Scientist: The target is a bacterial transposase, possibly just one domain of it: MIASGVVVYVSCQPVDFRKGAASLMALVRDGGLDPFNGALYVFRSKRADRIRIVWWDGSGVCLYSKTLEDQGFCWPGISTARIRLDHSQLMALLAGMDWKKIRPAKVRRPLLTG

The starting design is a 65-residue minibinder: GPPPLIPYREYLNGRLVGTSRVASLEEALQVARRYLRYVNEIEHDADGSLTFTDRAGNVLRLERQ

How does it sit?

Colleague: The binder's third strand pairs with a target strand, with N40, I42 and H44 making backbone hydrogen bonds along target L63, S65 and T67. The binder's first helix lies against target M1 and Y64. However plausible they seem, all these structures and binding effects are computed, not measured.

Scientist: Take that as the reference, our best design so far. Binder E26, in the helix, hydrogen-bonds to the backbone of target M1. Would E26Q make binding stronger?

Colleague: No, it is predicted to weaken instead. Q26 only grazes M1, perhaps because a neutral amide accepts that hydrogen bond less well than a carboxylate.

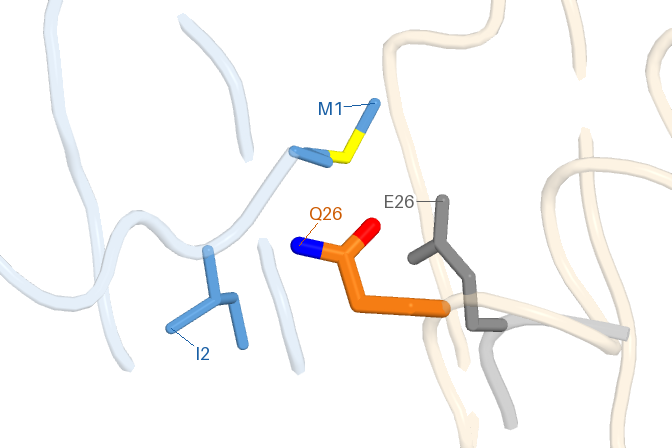
Binder swap E26Q near target M1 and I2, with the old side chain gray, the new one orange and target residues blue. Dashes in these pictures mark polar contacts in a single prediction; the text follows the consensus of the predictions, so the two can differ.

Scientist: Binder N40 pairs with target L63, and loop residue A46 rests against target T67 and E69. What would you expect from N40L with A46S?

Colleague: Probably much weaker binding. No reliable pose emerges, so neither swap can be singled out.

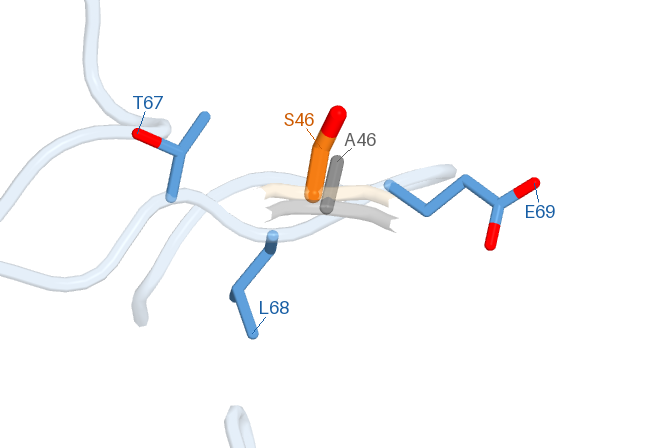
A46S beside target T67, L68 and E69.

Scientist: Beyond its backbone pairing, binder H44 hydrogen-bonds to target Y64 and packs against Y64 and K66. What does H44Q do to predicted binding?

Colleague: Decline. Q44 keeps its hydrogen bonds and the K66 contact but stops packing on Y64, and binder E26 loses its bond to M1. The flat histidine ring probably offers the tyrosine a surface that glutamine cannot.

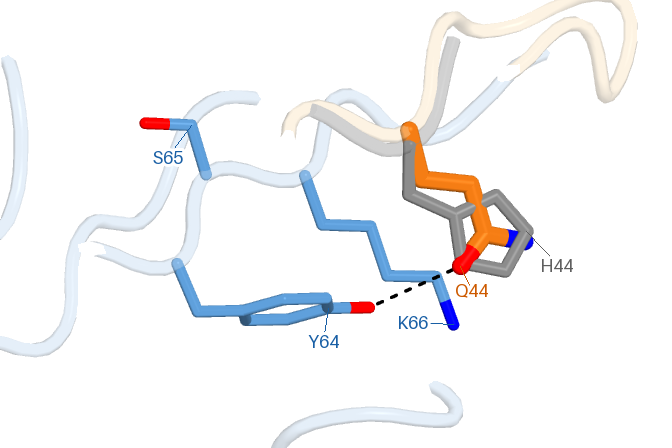
H44Q with target Y64, S65 and K66.

Scientist: Binder E41, on the pairing strand, lies against target L63. Does E41F weaken or strengthen the grip?

Colleague: It weakens the predicted grip greatly, leaving no trustworthy pose. A hydrophobic ring sounds suitable beside leucine, but may be too bulky here.

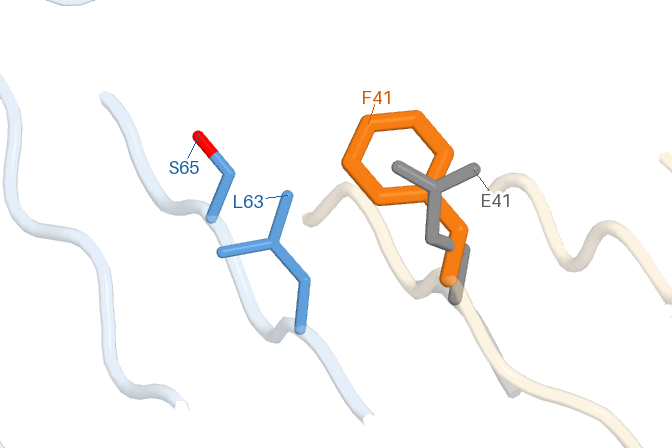
E41F near target L63 and S65.

Scientist: Farther along that strand, binder E43 just brushes target S65. With E43K, does the binder hold on any differently?

Colleague: Yes, it is expected to hold less well. K43 still only brushes S65, while the bond from binder E26 to M1 disappears. Positive charge may be unwelcome here, though the local contacts don't show why.

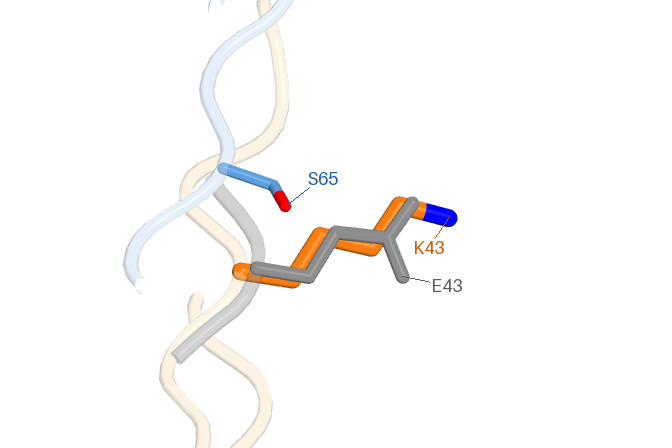
E43K beside target S65.

Scientist: How should E41Q with E43D rank, changing both the residue on target L63 and the one skimming S65?

Colleague: About level with the reference in predicted binding, so we don't adopt it. Both contacts persist, though binder R55 leaves target G60. Glutamine preserves length at 41 and aspartate preserves charge at 43, which may be enough.

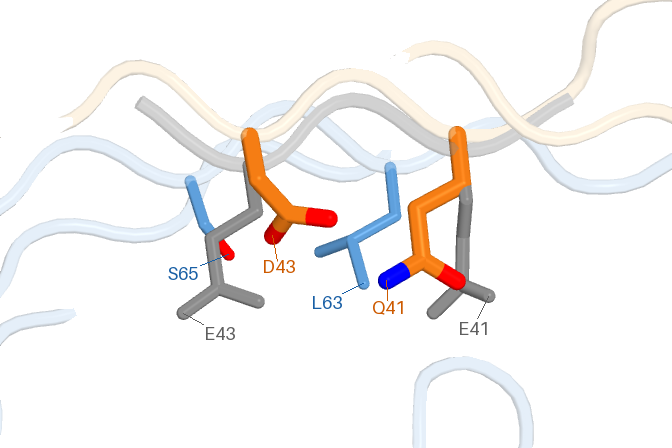
E41Q and E43D with target L63 and S65.

Scientist: Binder H44 pairs its backbone with target S65 and T67. Would H44P make binding stronger?

Colleague: No, predicted binding falls sharply, with no dependable pose. Proline lacks a backbone amide hydrogen and distorts strands, so it probably breaks the pairing.

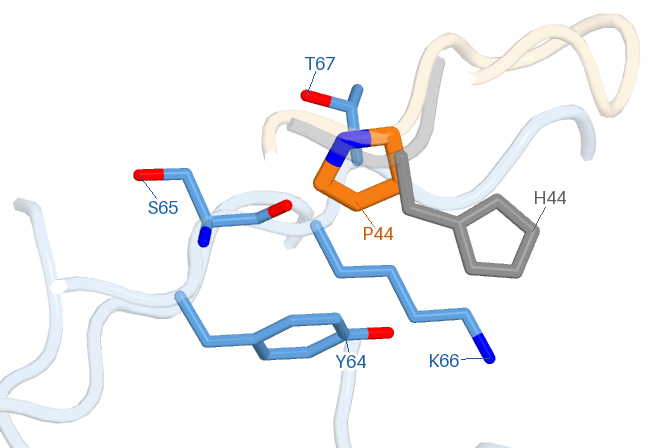
H44P overlaid on the reference pose, with target Y64 through T67.

Scientist: In the binder's loops, A46 touches target T67 and E69, and R55 touches G60. What would A46N with R55Y do?

Colleague: Probably weaken binding severely. The model cannot place this variant with confidence, and either swap could be responsible.

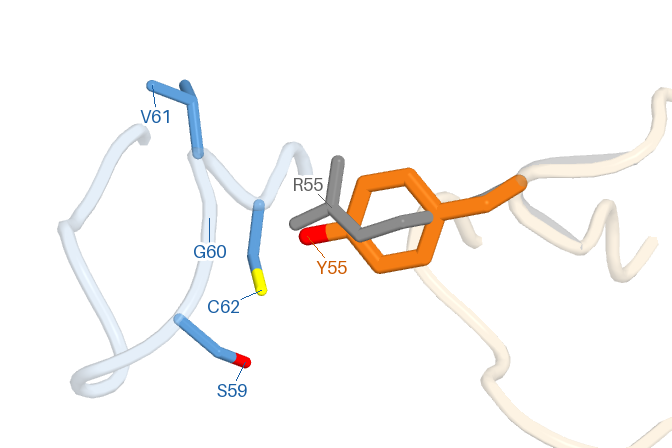
R55Y overlaid on the reference pose, with target S59 through C62.

Scientist: N40G with R55I changes the binder residues that pair with target L63 and touch G60. The predicted effect on binding?

Colleague: Decline, and a steep one, again without a credible pose. Glycine might loosen the start of the strand, but its effect can't be separated from that of R55I.

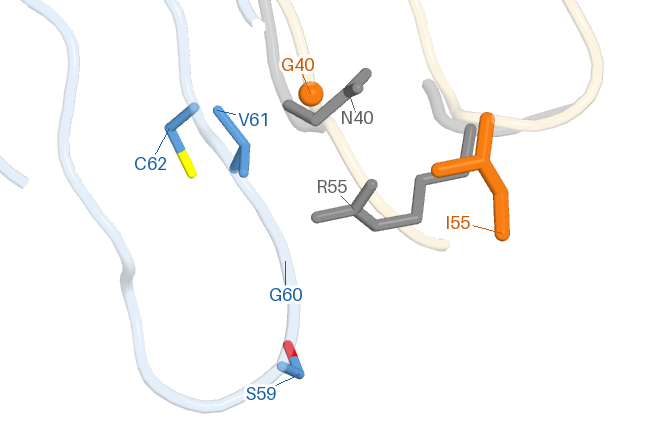
N40G and R55I near target S59 through C62.

Scientist: Binder I42 nestles against target M1 and Y64, and H44 also leans on Y64. Does I42F with H44Q weaken or strengthen the grip?

Colleague: It weakens it greatly in the prediction, and no convincing pose remains. H44Q alone costs less, so phenylalanine probably adds to the damage by crowding the space beside Y64.

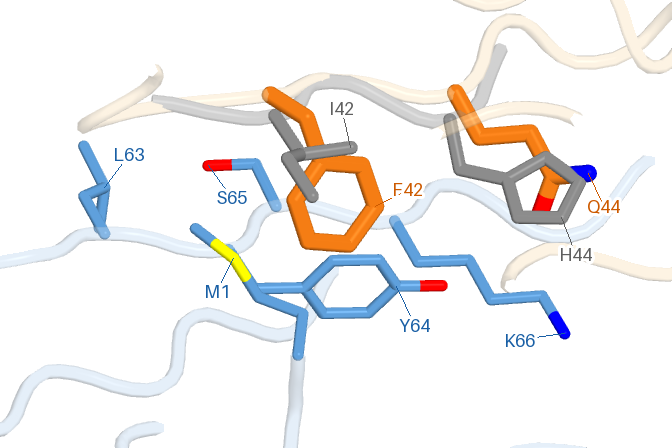
I42F and H44Q overlaid on the reference pose, with target M1 and L63 through K66.

Scientist: E41D shortens the binder side chain lying on target L63. Does the hold change?

Colleague: Yes, the modelled hold is far poorer, and the pose is uncertain. Aspartate may not reach across L63, and it suits strands poorly. Since glutamine is tolerated in the paired swap, length seems to matter more than charge.

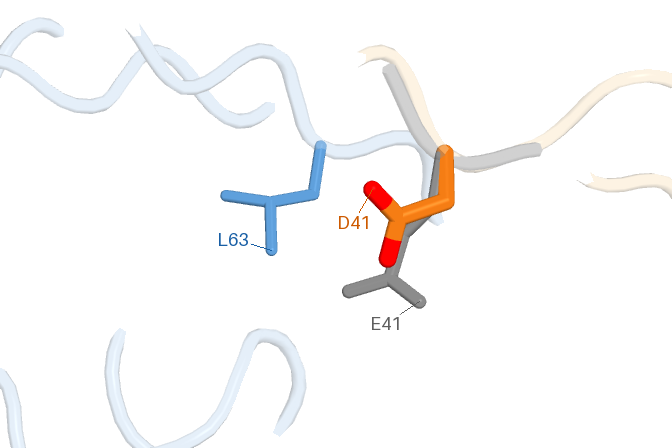
E41D beside target L63.

Scientist: Binder L25 packs from the helix onto target Y64. Where should L25I rank?

Colleague: Below the reference in predicted binding. I25 still meets Y64, and binder A46 gains a backbone bond to T67, but E26 loses its bond to M1. Branching nearer the backbone may nudge the helix.

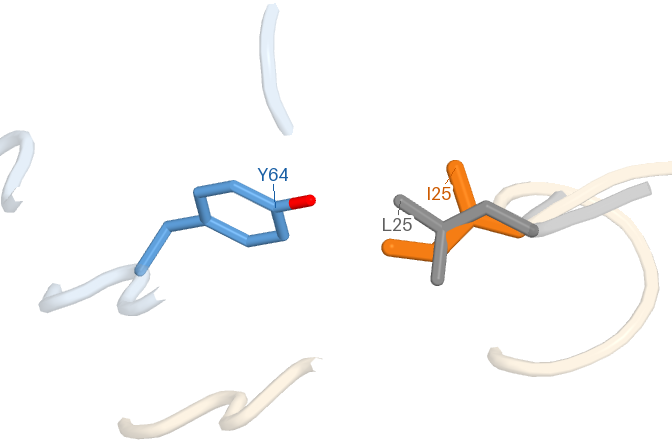
L25I against target Y64.

Scientist: Binder V39, in the loop before the pairing strand, touches target M1, and N40 pairs with L63. Would V39A with N40M make binding stronger?

Colleague: Yes, much stronger by prediction, and this becomes the reference. The pose shifts. A39 makes a backbone hydrogen bond to target S59 and packs on G60, while M40 keeps the L63 pairing. Binder R33 gains a salt bridge to D57, and I42 reaches W55. Binder E26 loses its bond to M1, and L29 and I42 stop packing there. The new seating probably explains the gain, though neither swap alone can be credited.

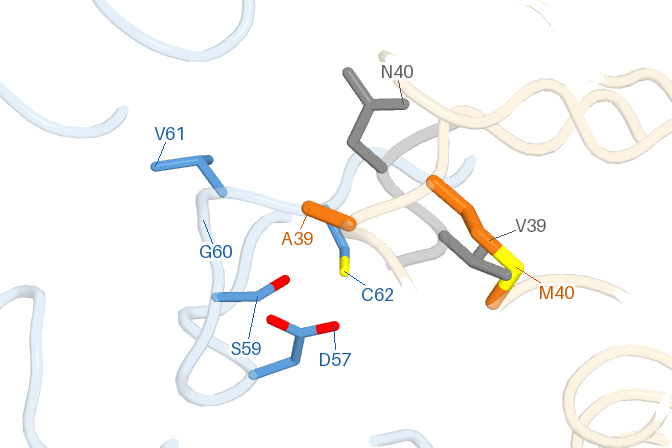
V39A and N40M with the binders superimposed, near target D57 and S59 through C62.

Scientist: In this new reference, binder E43 still hardly touches target S65. What would you expect from E43R?

Colleague: Probably far weaker binding. R43 makes the same faint contact, so the contacts don't explain it. Together with E43K, it suggests that positive charge is disfavored here.

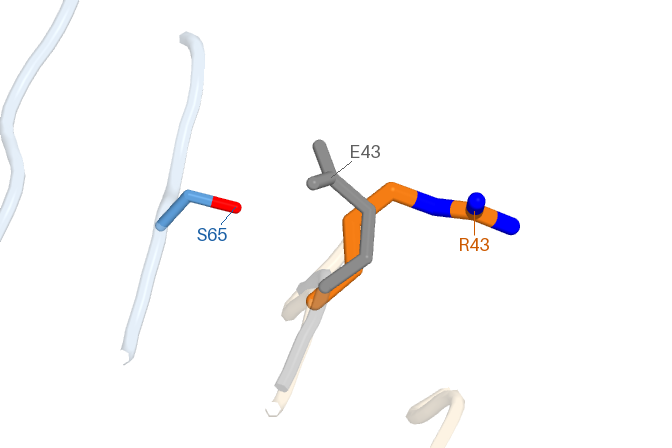
E43R beside target S65.

Scientist: R33K with E43L changes the binder's salt-bridge partner for target D57 and its residue near S65. A verdict on predicted binding?

Colleague: Decline, a large one. K33 loses the bridge and merely grazes M1, while L43 only skims S65. Lysine may lack the reach of arginine, but losing the acid at 43 could also contribute.

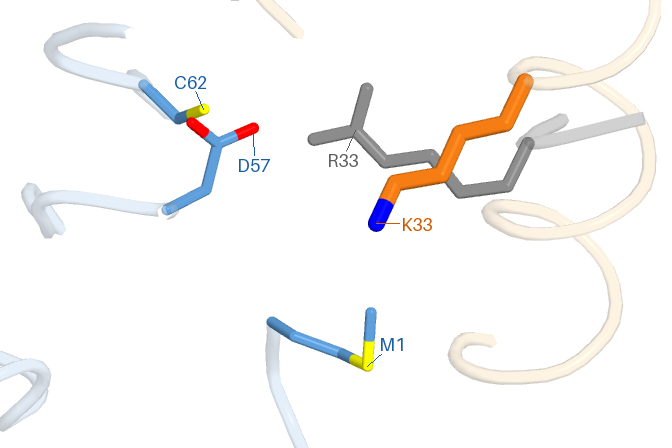
R33K with target M1, D57 and C62.

Scientist: Binder E26 now rests on target A3, and H44 still sits against Y64 and K66. Does E26H with H44W weaken or strengthen the grip?

Colleague: It is predicted to weaken it badly, with no reliable pose. Tryptophan may be too large for the histidine's place, though E26H could share the blame.

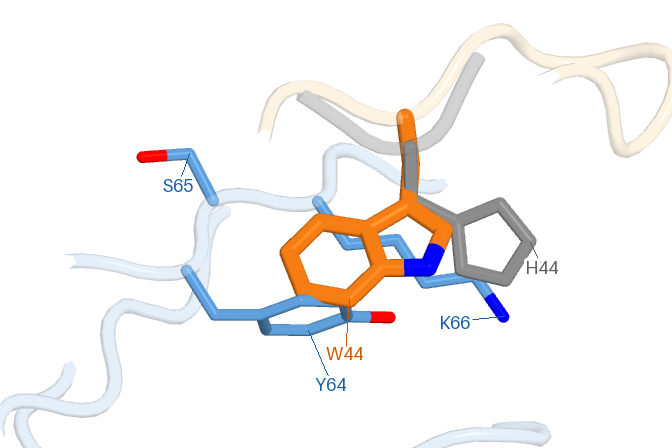
H44W overlaid on the reference pose, with target Y64, S65 and K66.

Scientist: Binder R55 now only brushes target S59 and G60. With R55N, does the binder hold on differently?

Colleague: Yes, it is predicted to hold better, and this becomes the reference. N55 has no lasting target contact itself. Instead, binder M40 adds a backbone bond to V61 and packs on C62, and L29 meets W55. Binder A39 gives up S59 and G60, and I42 leaves W55. Removing the long arginine may let the strands pair farther along.

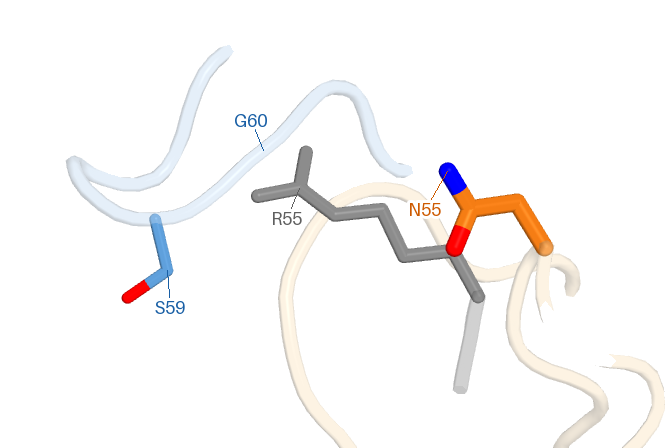
R55N near target S59 and G60.

Scientist: Binder loop residue Y38 lightly touches target S59 and G60, and E41 lies on L63. How should Y38Q with E41W rank?

Colleague: Far below the reference in predicted binding. Q38 grazes S59, G60 and V61, W41 still packs on L63, and binder L29 gains contact with M1, none of which explains the drop. A bulky ring at 41 is suspect after E41F, but Y38Q may matter too.

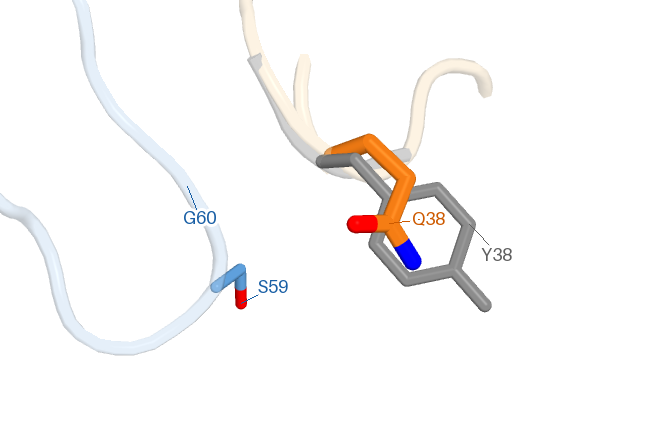
Y38Q near target S59 and G60.

Scientist: Binder E26 now packs along target M1, I2 and A3, and R33 bridges to D57. Would E26A with R33Y make binding stronger?

Colleague: No, it is expected to weaken greatly. A26 scarcely reaches I2 and A3, and Y33 trades the salt bridge for a hydrogen bond to D57. Binder L29 moves from W55 to M1, and M40 loses V61 and C62, although A39 picks up G60 and V61. Together the swaps probably unsettle the helix and shorten the strand pairing.

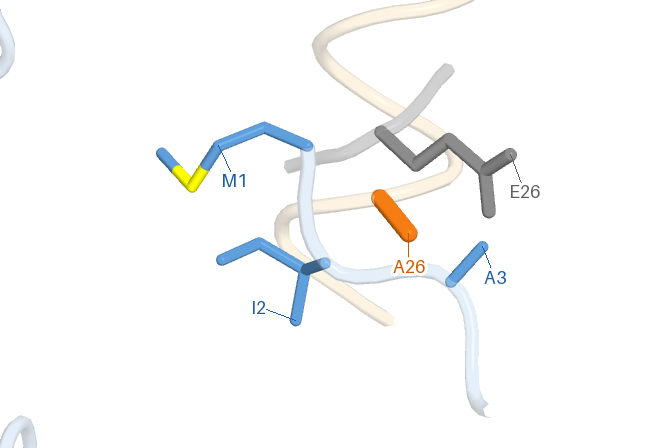
E26A beside target M1, I2 and A3.

Scientist: Which design comes out best overall?

Colleague: The one carrying V39A, N40M and R55N, with a confidently modelled interface and far better predicted binding than the start: GPPPLIPYREYLNGRLVGTSRVASLEEALQVARRYLRYAMEIEHDADGSLTFTDNAGNVLRLERQ

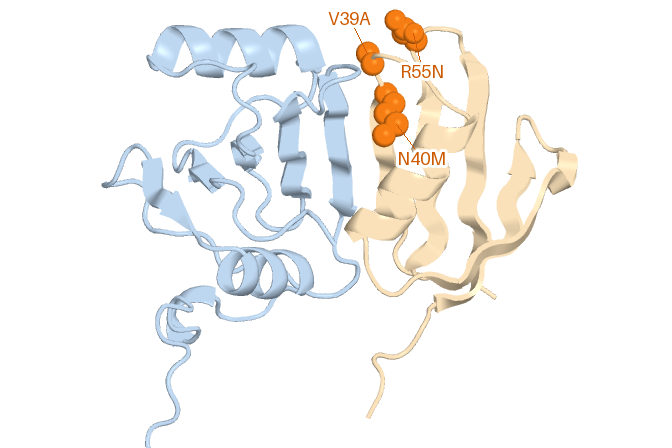
The final complex, with the target pale blue, the binder pale orange and side chains that differ from the start as orange spheres.

Scientist: So what does this target want from a binder?

Colleague: The predictions favor an unbroken edge strand, with binder M40, I42 and H44 pairing along target V61, L63 and S65. They favor a mid-length polar side chain at binder 41 over L63, an acid at 43, and isoleucine at 42 and histidine at 44 against Y64. Alanine at 39 and methionine at 40 are favored as a pair, with a short, polar asparagine at 55.

On the binder's helix, they favor leucines at 25 and 29 against target I2, Y64 and W55, glutamate at 26 along the target's first residues, and arginine at 33 for the salt bridge to D57.

They argue against proline or glutamine at binder 44, aspartate or phenylalanine at 41, positive charge at 43 and isoleucine at 25. Large aromatics at 42 and 44, and replacements for A46 or R33, also look risky, though that evidence comes only from paired swaps.